The target was a thioesterase from a Rhodospirillaceae bacterium, possibly a single domain of it: MIEQKPIKVDLGMRVEPEWIDYNGHMNVAYYLLAFDKVVDEFNNKLGLGPNYKKDTNKTTFALESHIVWIKEMLLGERINFTIQLLDHDKKRIHLFITMLHNEGNIEVATYEVLSMHIDLTTKKSCAFPEKIQKKIETIMNNQRNINRPKLSGSKIAIRRQKFSN

The starting binder was a nanobody, numbered sequentially along its chain: EVKLVESGGGLVQPGGSLRLSCAASGSISSFDYVGWYRQTPGKQRDLVADITSRGYTDYGDSVKGRFTISRDNTKNTVYLQMNSLKPEDTAVYYCYGTEQFFLDYWGQGTQVTVSS

A model of the two together, with the target as the first chain:
């Protein structure tokens, strides 16, 4: 038995000057940009990157996502990530990505995304090629026993306290 | 294709130090991350430490602060400096690497024994 861990992703990323908002913090939109680069890296490792699209006219589209911003980030701070594959089927991938401050590996944001494989010629969803399905299954088997992240499946809501009287 | 070979294991007294090395037959720069697991009889292999190609490190809780992982890409070698060793650190230590997030490579293991 081997202890299972989320995929670690180190893109050498730091908070860039152009990412800073008027409060001196990383703008919320650039968290999404950063997460999208991690999705691109995941897809590239599976063989679902730009060359795949060029060769097959097939790609992946995000269907829905959920971001939780937990902590602010400052100029020059180093960012790392983890990826957990929550679920998949013949044509869909469900990822949970955590953004970490490099110092102390502190969670600063999360990104949950559901993606669909699309044939751009037919404009319909389609199954992943079998070679790619096997890679996804291997990743799932390496992560099957990892607990689901607490924030997975979260819904946006205001939590209201009711006061008696 | 890529072979990982550990060295540097052995017998050491509590409080002592050891340095493990893992030599790769190919380029370790092709791995997303490389590192060390350890296993005691009857237990699973647990993460000790790993390091990404850009130097981001992760450590198991029981070794944080005592062990340091490093890599030398020009020598295709990963090092584990183990300080303040305890009897509980006695295990077979395995080098491992992961390529493309799913291709795992394992060394043969090297025994570390911490005993007075």
């Amino acid at each position: 038995m081997i202890e299972q861990k989320p995929i670690k992703v180190d893109l050498g990323m730091r908070v860039e000057p152009e990412w800073i908002d008027y409060n001196g913090h990383m703008n919320v939109a650039y968290y999404l940009l950063a997460f999208d680069k991690v999705v691109d890296e995941f897809n590239n490792k599976l063989g679902l990157g730009p060359n795949y699209k060029k060769d097959t006219n097939k790609t992946t589209f995000a269907l829905e996502s959920h971001i939780v911003w937990i902590k602010e980030m400052l100029l020059g701070e180093r960012i790392n990530f983890t990826i957990q594959l929550l679920d998949h089927d013949k044509k869909r991938i469900h990822l949970f990505i955590t953004m970490l401050h490099n110092e102390g590996n502190i969670e600063v944001a999360t990104y949950e995304v559901l993606s669909m494989h699309i044939d751009l010629t037919t404009k319909k969803s389609c199954a992943f090629p079998e070679k790619i399905q096997k890679k996804i299954e291997t990743i799932m088997n390496n992560q099957r026993n990892i607990n689901r992240p607490k924030l997975s499946g979260s819904k946006i809501a205001i939590r209201r306290q009711k006061f008696s009287n | 294709e890529v072979k990982l070979v550990e060295s540097g294991g052995g017998l050491v007294q509590p409080g002592g130090s050891l340095r493990l090395s893992c030599a790769a037959s190919g380029s370790i720069s092709s791995f997303d991350y490389v590192g060390w697991y350890r296993q005691t009889p009857g237990k699973q292999r647990d993460l000790v430490a790993d390091i990404t190609s850009r130097g981001y490190t992760d450590y198991g809780d029981s070794v944080k602060g005592r062990f340091t992982i490093s890599r030398d890409n020009t020598k295709n070698t990963v090092y584990l400096q183990m300080n303040s060793l305890k009897p509980e650190d006695t295990a077979v230590y395995y080098c491992y690497g992961t390529e493309q997030f799913f291709l795992d490579y394992w060394g043969q293991g090297t025994q570390v024994t911490v005993s007075s």

All structures and effects on binding described here were computed rather than measured.

The first mutant, R54S/Y56G/D58S, changed the binder's CDR2. R54 had lain against the target's D10 and L11, Y56 had covered the target's K8, D10, N80 and N105, and D58 had formed a salt bridge with that same lysine. The mutant was predicted to bind far worse than its parent, the starting design. It could not be placed reliably on the target, probably because the small replacements gave up both packing surface and a charge pair.

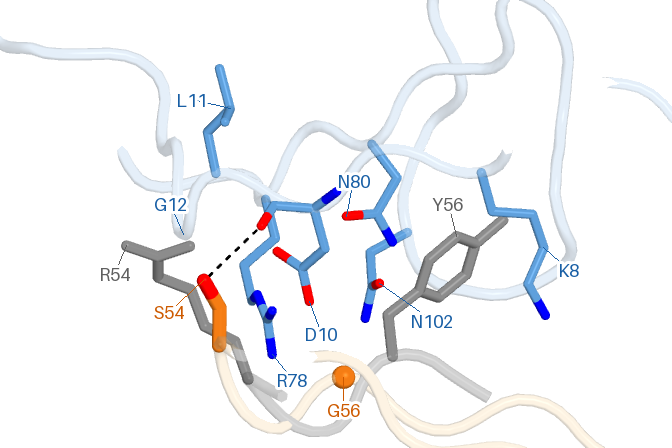
Y56G and R54S are shown near target K8, D10, L11 and N80, with old side chains gray, new ones orange and target residues blue. Throughout, dashed lines are the polar contacts of just the one model drawn; some don't hold up in repeat predictions, and the text doesn't count them.

D32N/D58Y/F101S/D104S reached into all three binder loops. D32 and D58 had paired with target K45 and K8, respectively, while D104 had grazed target N142. F101, in CDR3, had nestled among the target's I7, V9, E41, F42 and K45. This combination came out far behind in the prediction, with no trustworthy binding mode. Removing a ring from a largely hydrophobic patch was a plausible cause, as was the loss of the charge pairs.

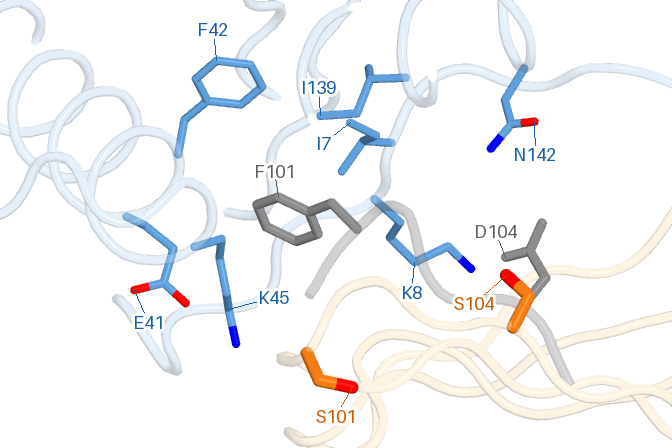
F101S and D104S, overlaid on the parent's pose, are shown with target I7, F42, K45 and N142.

In D50R/Y56I, the binder exchanged an aspartate that had formed a salt bridge with target K8, along with the tyrosine resting on that lysine. The pair was expected to reduce affinity sharply. No dependable complex emerged. Arginine would have set one positive charge against another, and isoleucine could offer neither tyrosine's flat face nor its hydroxyl.

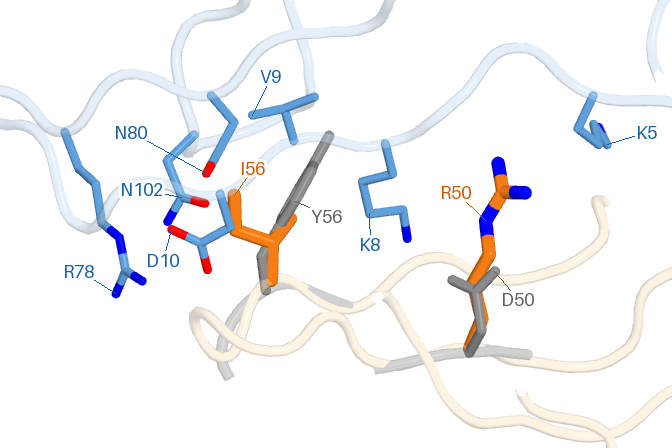
Y56I and D50R are superimposed on the parent's pose beside target K8, D10 and N80.

R54S/Y56S/F101Y/F102Y altered the CDR2 residues around target D10 and both CDR3 phenylalanines. F101 had occupied the patch around target F42, and F102 had leaned on the target helix bearing K135, T138 and I139. These mutations were predicted to be very damaging, and the binder's position became uncertain. The serines may have stripped too much surface from CDR2, although their effect could not be separated from that of the new tyrosines.

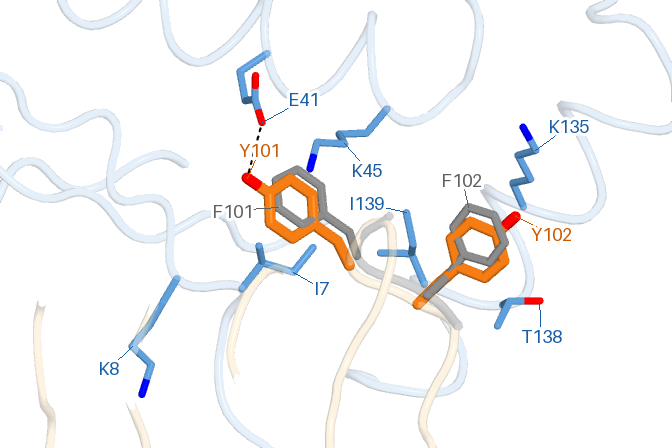
F101Y and F102Y appear among target I7, K45, K135, T138 and I139.

R54N/Y56W replaced the binder arginine that had hydrogen-bonded to the backbone of target D10 and the tyrosine that had hydrogen-bonded to target N105. The mutant came out ahead in the prediction and became the parent. N54 kept the bond to D10, while W56 kept the tyrosine's partners and also reached target F81 and L100. The larger ring probably buried more hydrophobic surface, though neither mutation was tested alone. The gain came even though binder D58 lost its salt bridge to target K8, and binder Y37 its hydrogen bond to target E3.

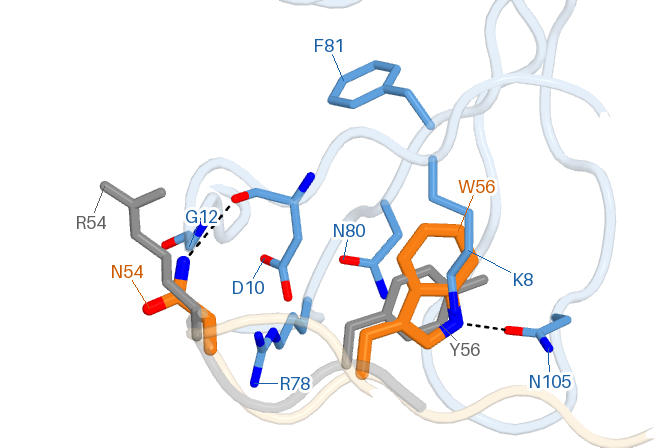
Y56W and R54N are drawn with target K8, D10, R78, F81 and N105.

Next came Y33F/D58A/Q100R. In the new parent, binder Y33 had rested against target K8, D58 had only brushed target K8 and N105, and Q100 had just reached target K45. Predicted binding was much worse, and no clear placement was found. An arginine close to K45 could have been repelled, but the missing hydroxyl and carboxylate near K8 may also have mattered.

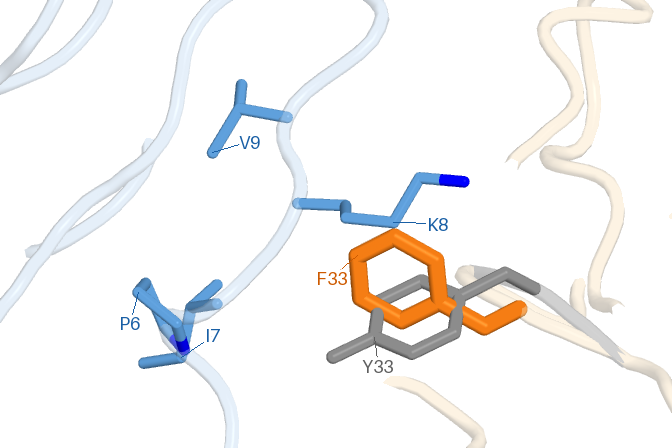
Y33F is laid onto the parent's pose next to target P6, I7, K8 and V9.

D50N/N54D/T57Q moved a negative charge within CDR2. D50 had paired with target K8, N54 had bonded to the backbone of target D10, and T57 had made glancing contact with target K8 and N105. The mutant fell far behind the parent in the prediction and had no reliable docked arrangement. The charge had probably left a useful place beside a lysine for an unfavorable one beside an aspartate.

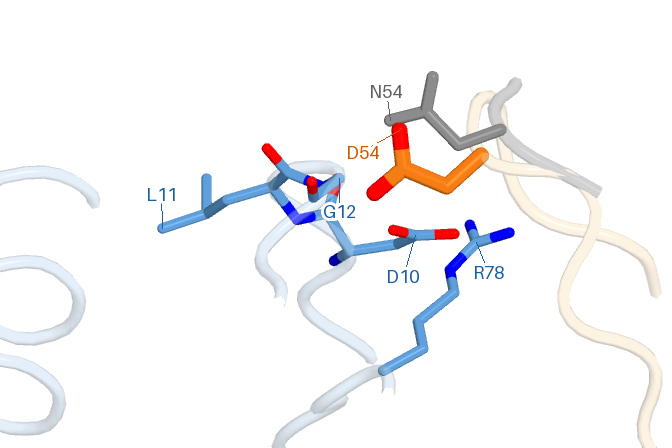
N54D, placed on the parent's pose, is shown with target D10, L11, G12 and R78.

D32T/G55Y replaced the CDR1 aspartate paired with target K45 and a CDR2 glycine on the fringe of target D10 and R78. A large drop in affinity was expected. T32 lost the salt bridge and merely skimmed target K8, while Y55 hardly engaged D10 despite its size. The mutant seemed to have surrendered a charge pair for little new packing, and replacing glycine may also have strained the loop.

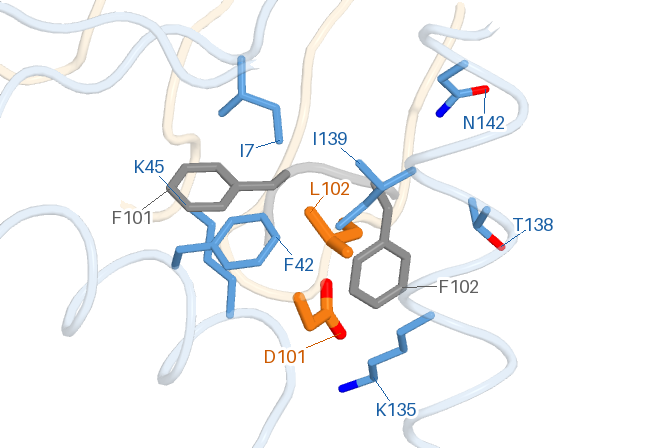
D32T is shown with target K8 and K45.

In Y33A/F102Y/D104N, the original binder residues had met separate parts of the target: Y33 lay on K8, F102 on K135 and T138, and D104 lightly on N142. The set was predicted to be advantageous and was carried forward. Y102 touched target I139 as well as K135 and T138, and N104 remained peripheral. A33 made no lasting contact, but binder T52 now lay against target K8. A better fit along the helix was one possible explanation, with T52 perhaps compensating for the missing ring.

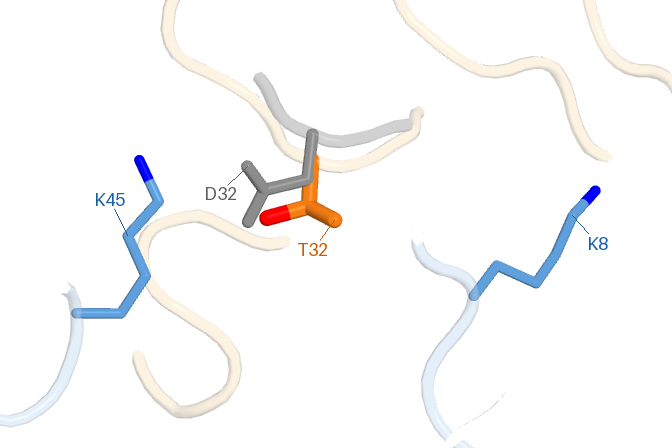

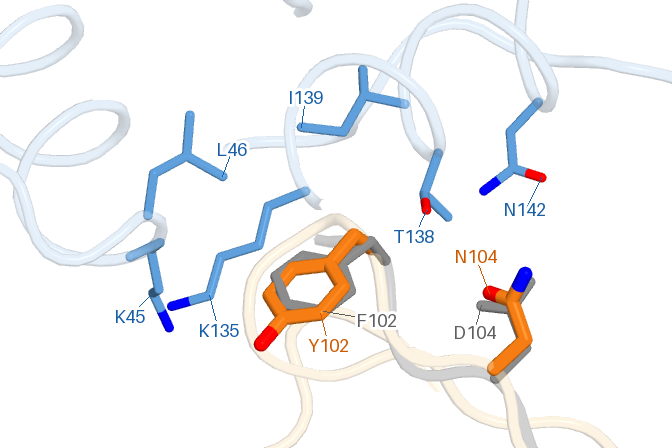

F102Y and D104N are pictured beside target K135, T138, I139 and N142.

N54E/Q100E put acids in place of two binder amides. N54 had bonded to the backbone of target D10 and touched target G12, while Q100 had sat at the edge of target K45 and L46. The mutant was predicted to bind worse. E54 stayed against D10 and G12 but lost that hydrogen bond, and E100 formed no salt bridge with K45. Position 54 was the likelier culprit, since glutamate lacks asparagine's side-chain donor and brought negative charge close to D10.

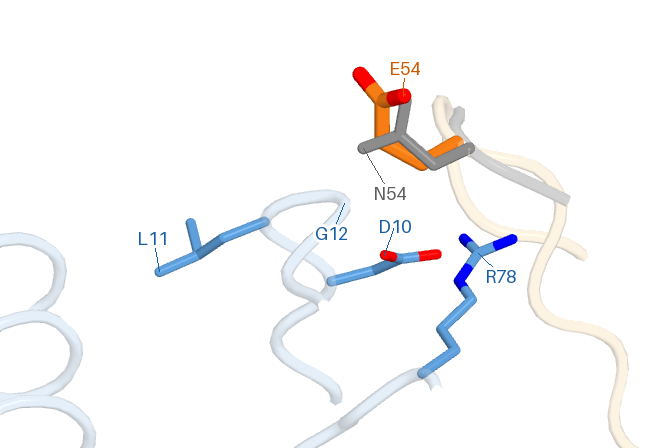
N54E is displayed with target D10, L11, G12 and R78.

T52Q/T57N/Y102L/N104S combined central and peripheral binder positions. T52 had touched target K8 and hydrogen-bonded to target D10, and Y102 had lain along the target helix at T138, whereas T57 and N104 had made only faint contacts. The prediction put this mutant far behind, without a credible binding geometry. Glutamine may have been too long for the threonine's place, and leucine may have covered the helix less well than a ring.

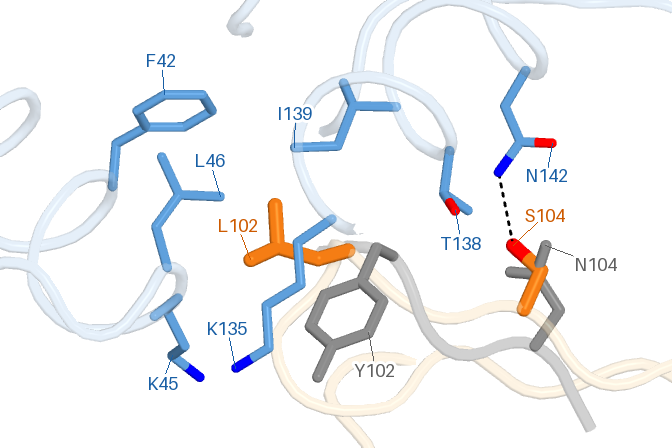
Y102L and N104S are seen near target K45, K135, T138, I139 and N142.

F31L/A33Y/Q100D changed two CDR1 residues that had no persistent target contact, plus the glutamine bordering target K45 and L46. The mutations were predicted to be tolerated, leaving affinity about unchanged, so the parent was kept. D100 formed a salt bridge with K45, Y33 returned to target K8 as binder T52 lost its contact there, and L31 stayed unengaged. The contacts did not explain why the added salt bridge brought no net gain.

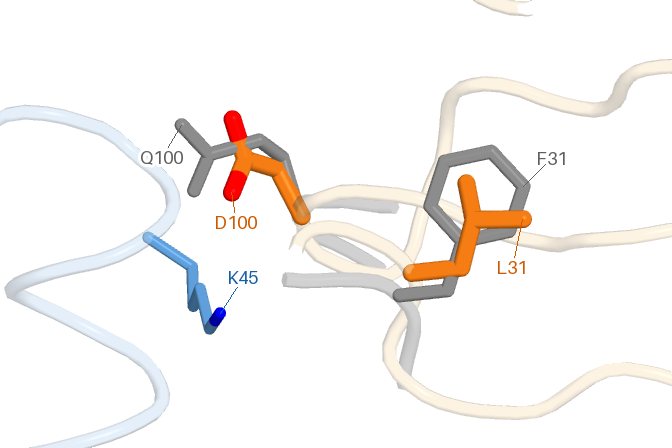
Q100D and F31L are shown with target K45.

D50N/T52N/D58S/N104F removed the binder's D50 salt bridge to target K8 and replaced T52, which had bonded to target D10. D58 had been loosely associated with target K5, K8 and N105, and N104 with target N142. This mutant was expected to reduce affinity greatly. Its orientation on the target was unresolved, but the result fitted the idea that K8 needed an acidic partner at binder position 50.

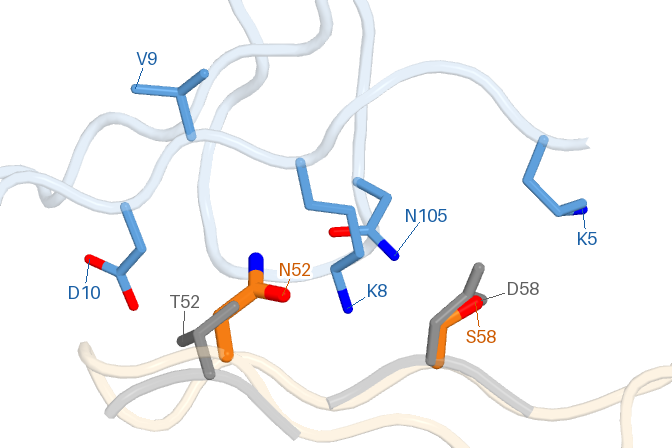
T52N and D58S are overlaid on the parent's pose near target K5, K8, D10 and N105.

A33Y/T57I/T98N/Q100D involved binder residues with little hold on the target. A33 and T98 had made no stable contact, T57 had skirted target K8 and N105, and Q100 had bordered target K45 and L46. The combination was expected to enhance affinity and became the parent. Y33 again met K8, D100 paired with K45, and binder D58 gained a salt bridge to K8 and a hydrogen bond to N105. Meanwhile, binder T52 left K8, and binder D32 sat near the like-charged target E41.

I57 scarcely reached the target, and N98 had no consistent contact. Because A33Y/Q100D had made no predicted difference alongside F31L, T57I or T98N may have helped indirectly by positioning the loops. Alternatively, F31L may have masked a benefit in the earlier mutant.

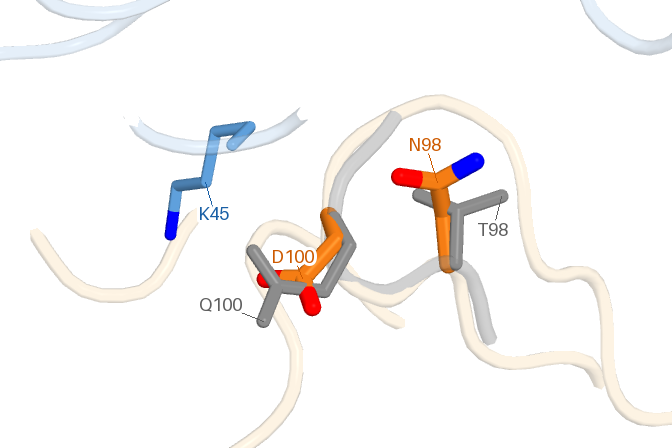
Q100D and T98N are drawn with target K45.

W56R/I57T/D100N replaced the binder tryptophan spanning target K8, D10, N80, F81, L100 and N105, its lightly engaged neighbor I57, and the aspartate paired with target K45. The mutant came out behind in the prediction. R56 still met D10 and N80 and hydrogen-bonded to the backbone of F81, but it no longer covered K8, L100 or N105. T57 had no regular contact, and N100 touched K45 without a salt bridge. Reduced packing and the lost charge pair were both plausible causes.

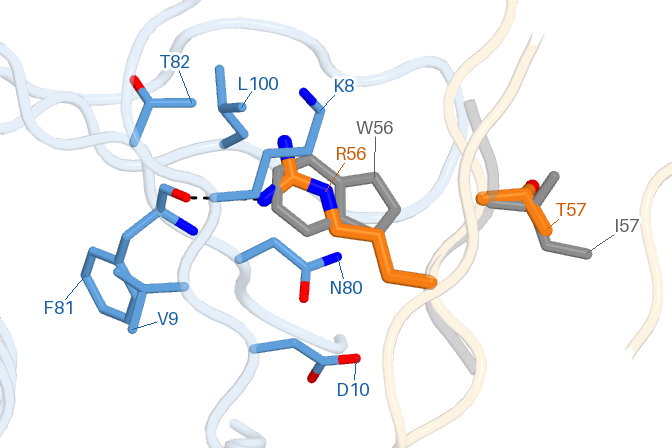
W56R and I57T appear with target K8, D10, N80, F81 and L100.

The best design overall carried R54N/Y56W/T57I/T98N/Q100D/F102Y/D104N, with Y33 restored, and was predicted to bind far better than the starting nanobody. Its sequence was: EVKLVESGGGLVQPGGSLRLSCAASGSISSFDYVGWYRQTPGKQRDLVADITSNGWIDYGDSVKGRFTISRDNTKNTVYLQMNSLKPEDTAVYYCYGNEDFYLNYWGQGTQVTVSS

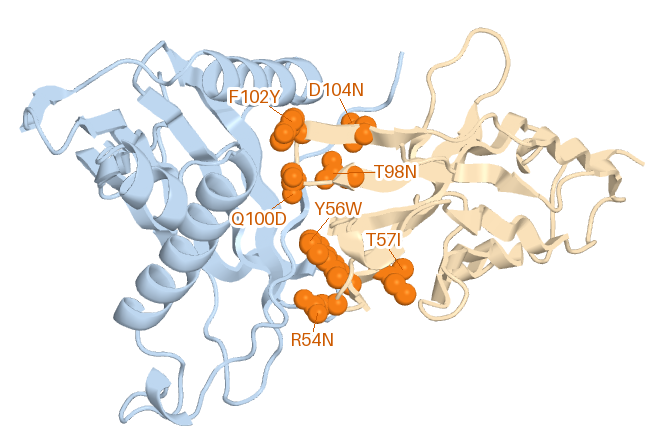
The whole final complex is shown with the target pale blue, the binder pale orange and side chains that differ from the start as orange spheres.

The predictions favored a binder with aromatic anchors flanked by well-placed polar groups. Tryptophan at binder position 56 suited the surface around target N80, F81 and L100, phenylalanine at 101 the patch at target I7, V9 and F42, and tyrosine at 102 the target helix from K135 to I139. Aspartates at binder positions 50 and 58 matched target K8, and those at 32 and 100 matched target K45. Around target D10, the preferred partners were compact, neutral hydrogen bonders, threonine at 52 and asparagine at 54. Binder framework residues Y37, Q44, R45, L47 and W106 held the target's N-terminal segment but were never varied.

The predictions argued against acids at binder position 54, positive charge at 50 or 100, removal of the aspartates facing the lysines, and nonaromatic residues at 56, 101 or 102. Since every mutant combined several mutations, these preferences remained inferences, best supported where different combinations pointed the same way.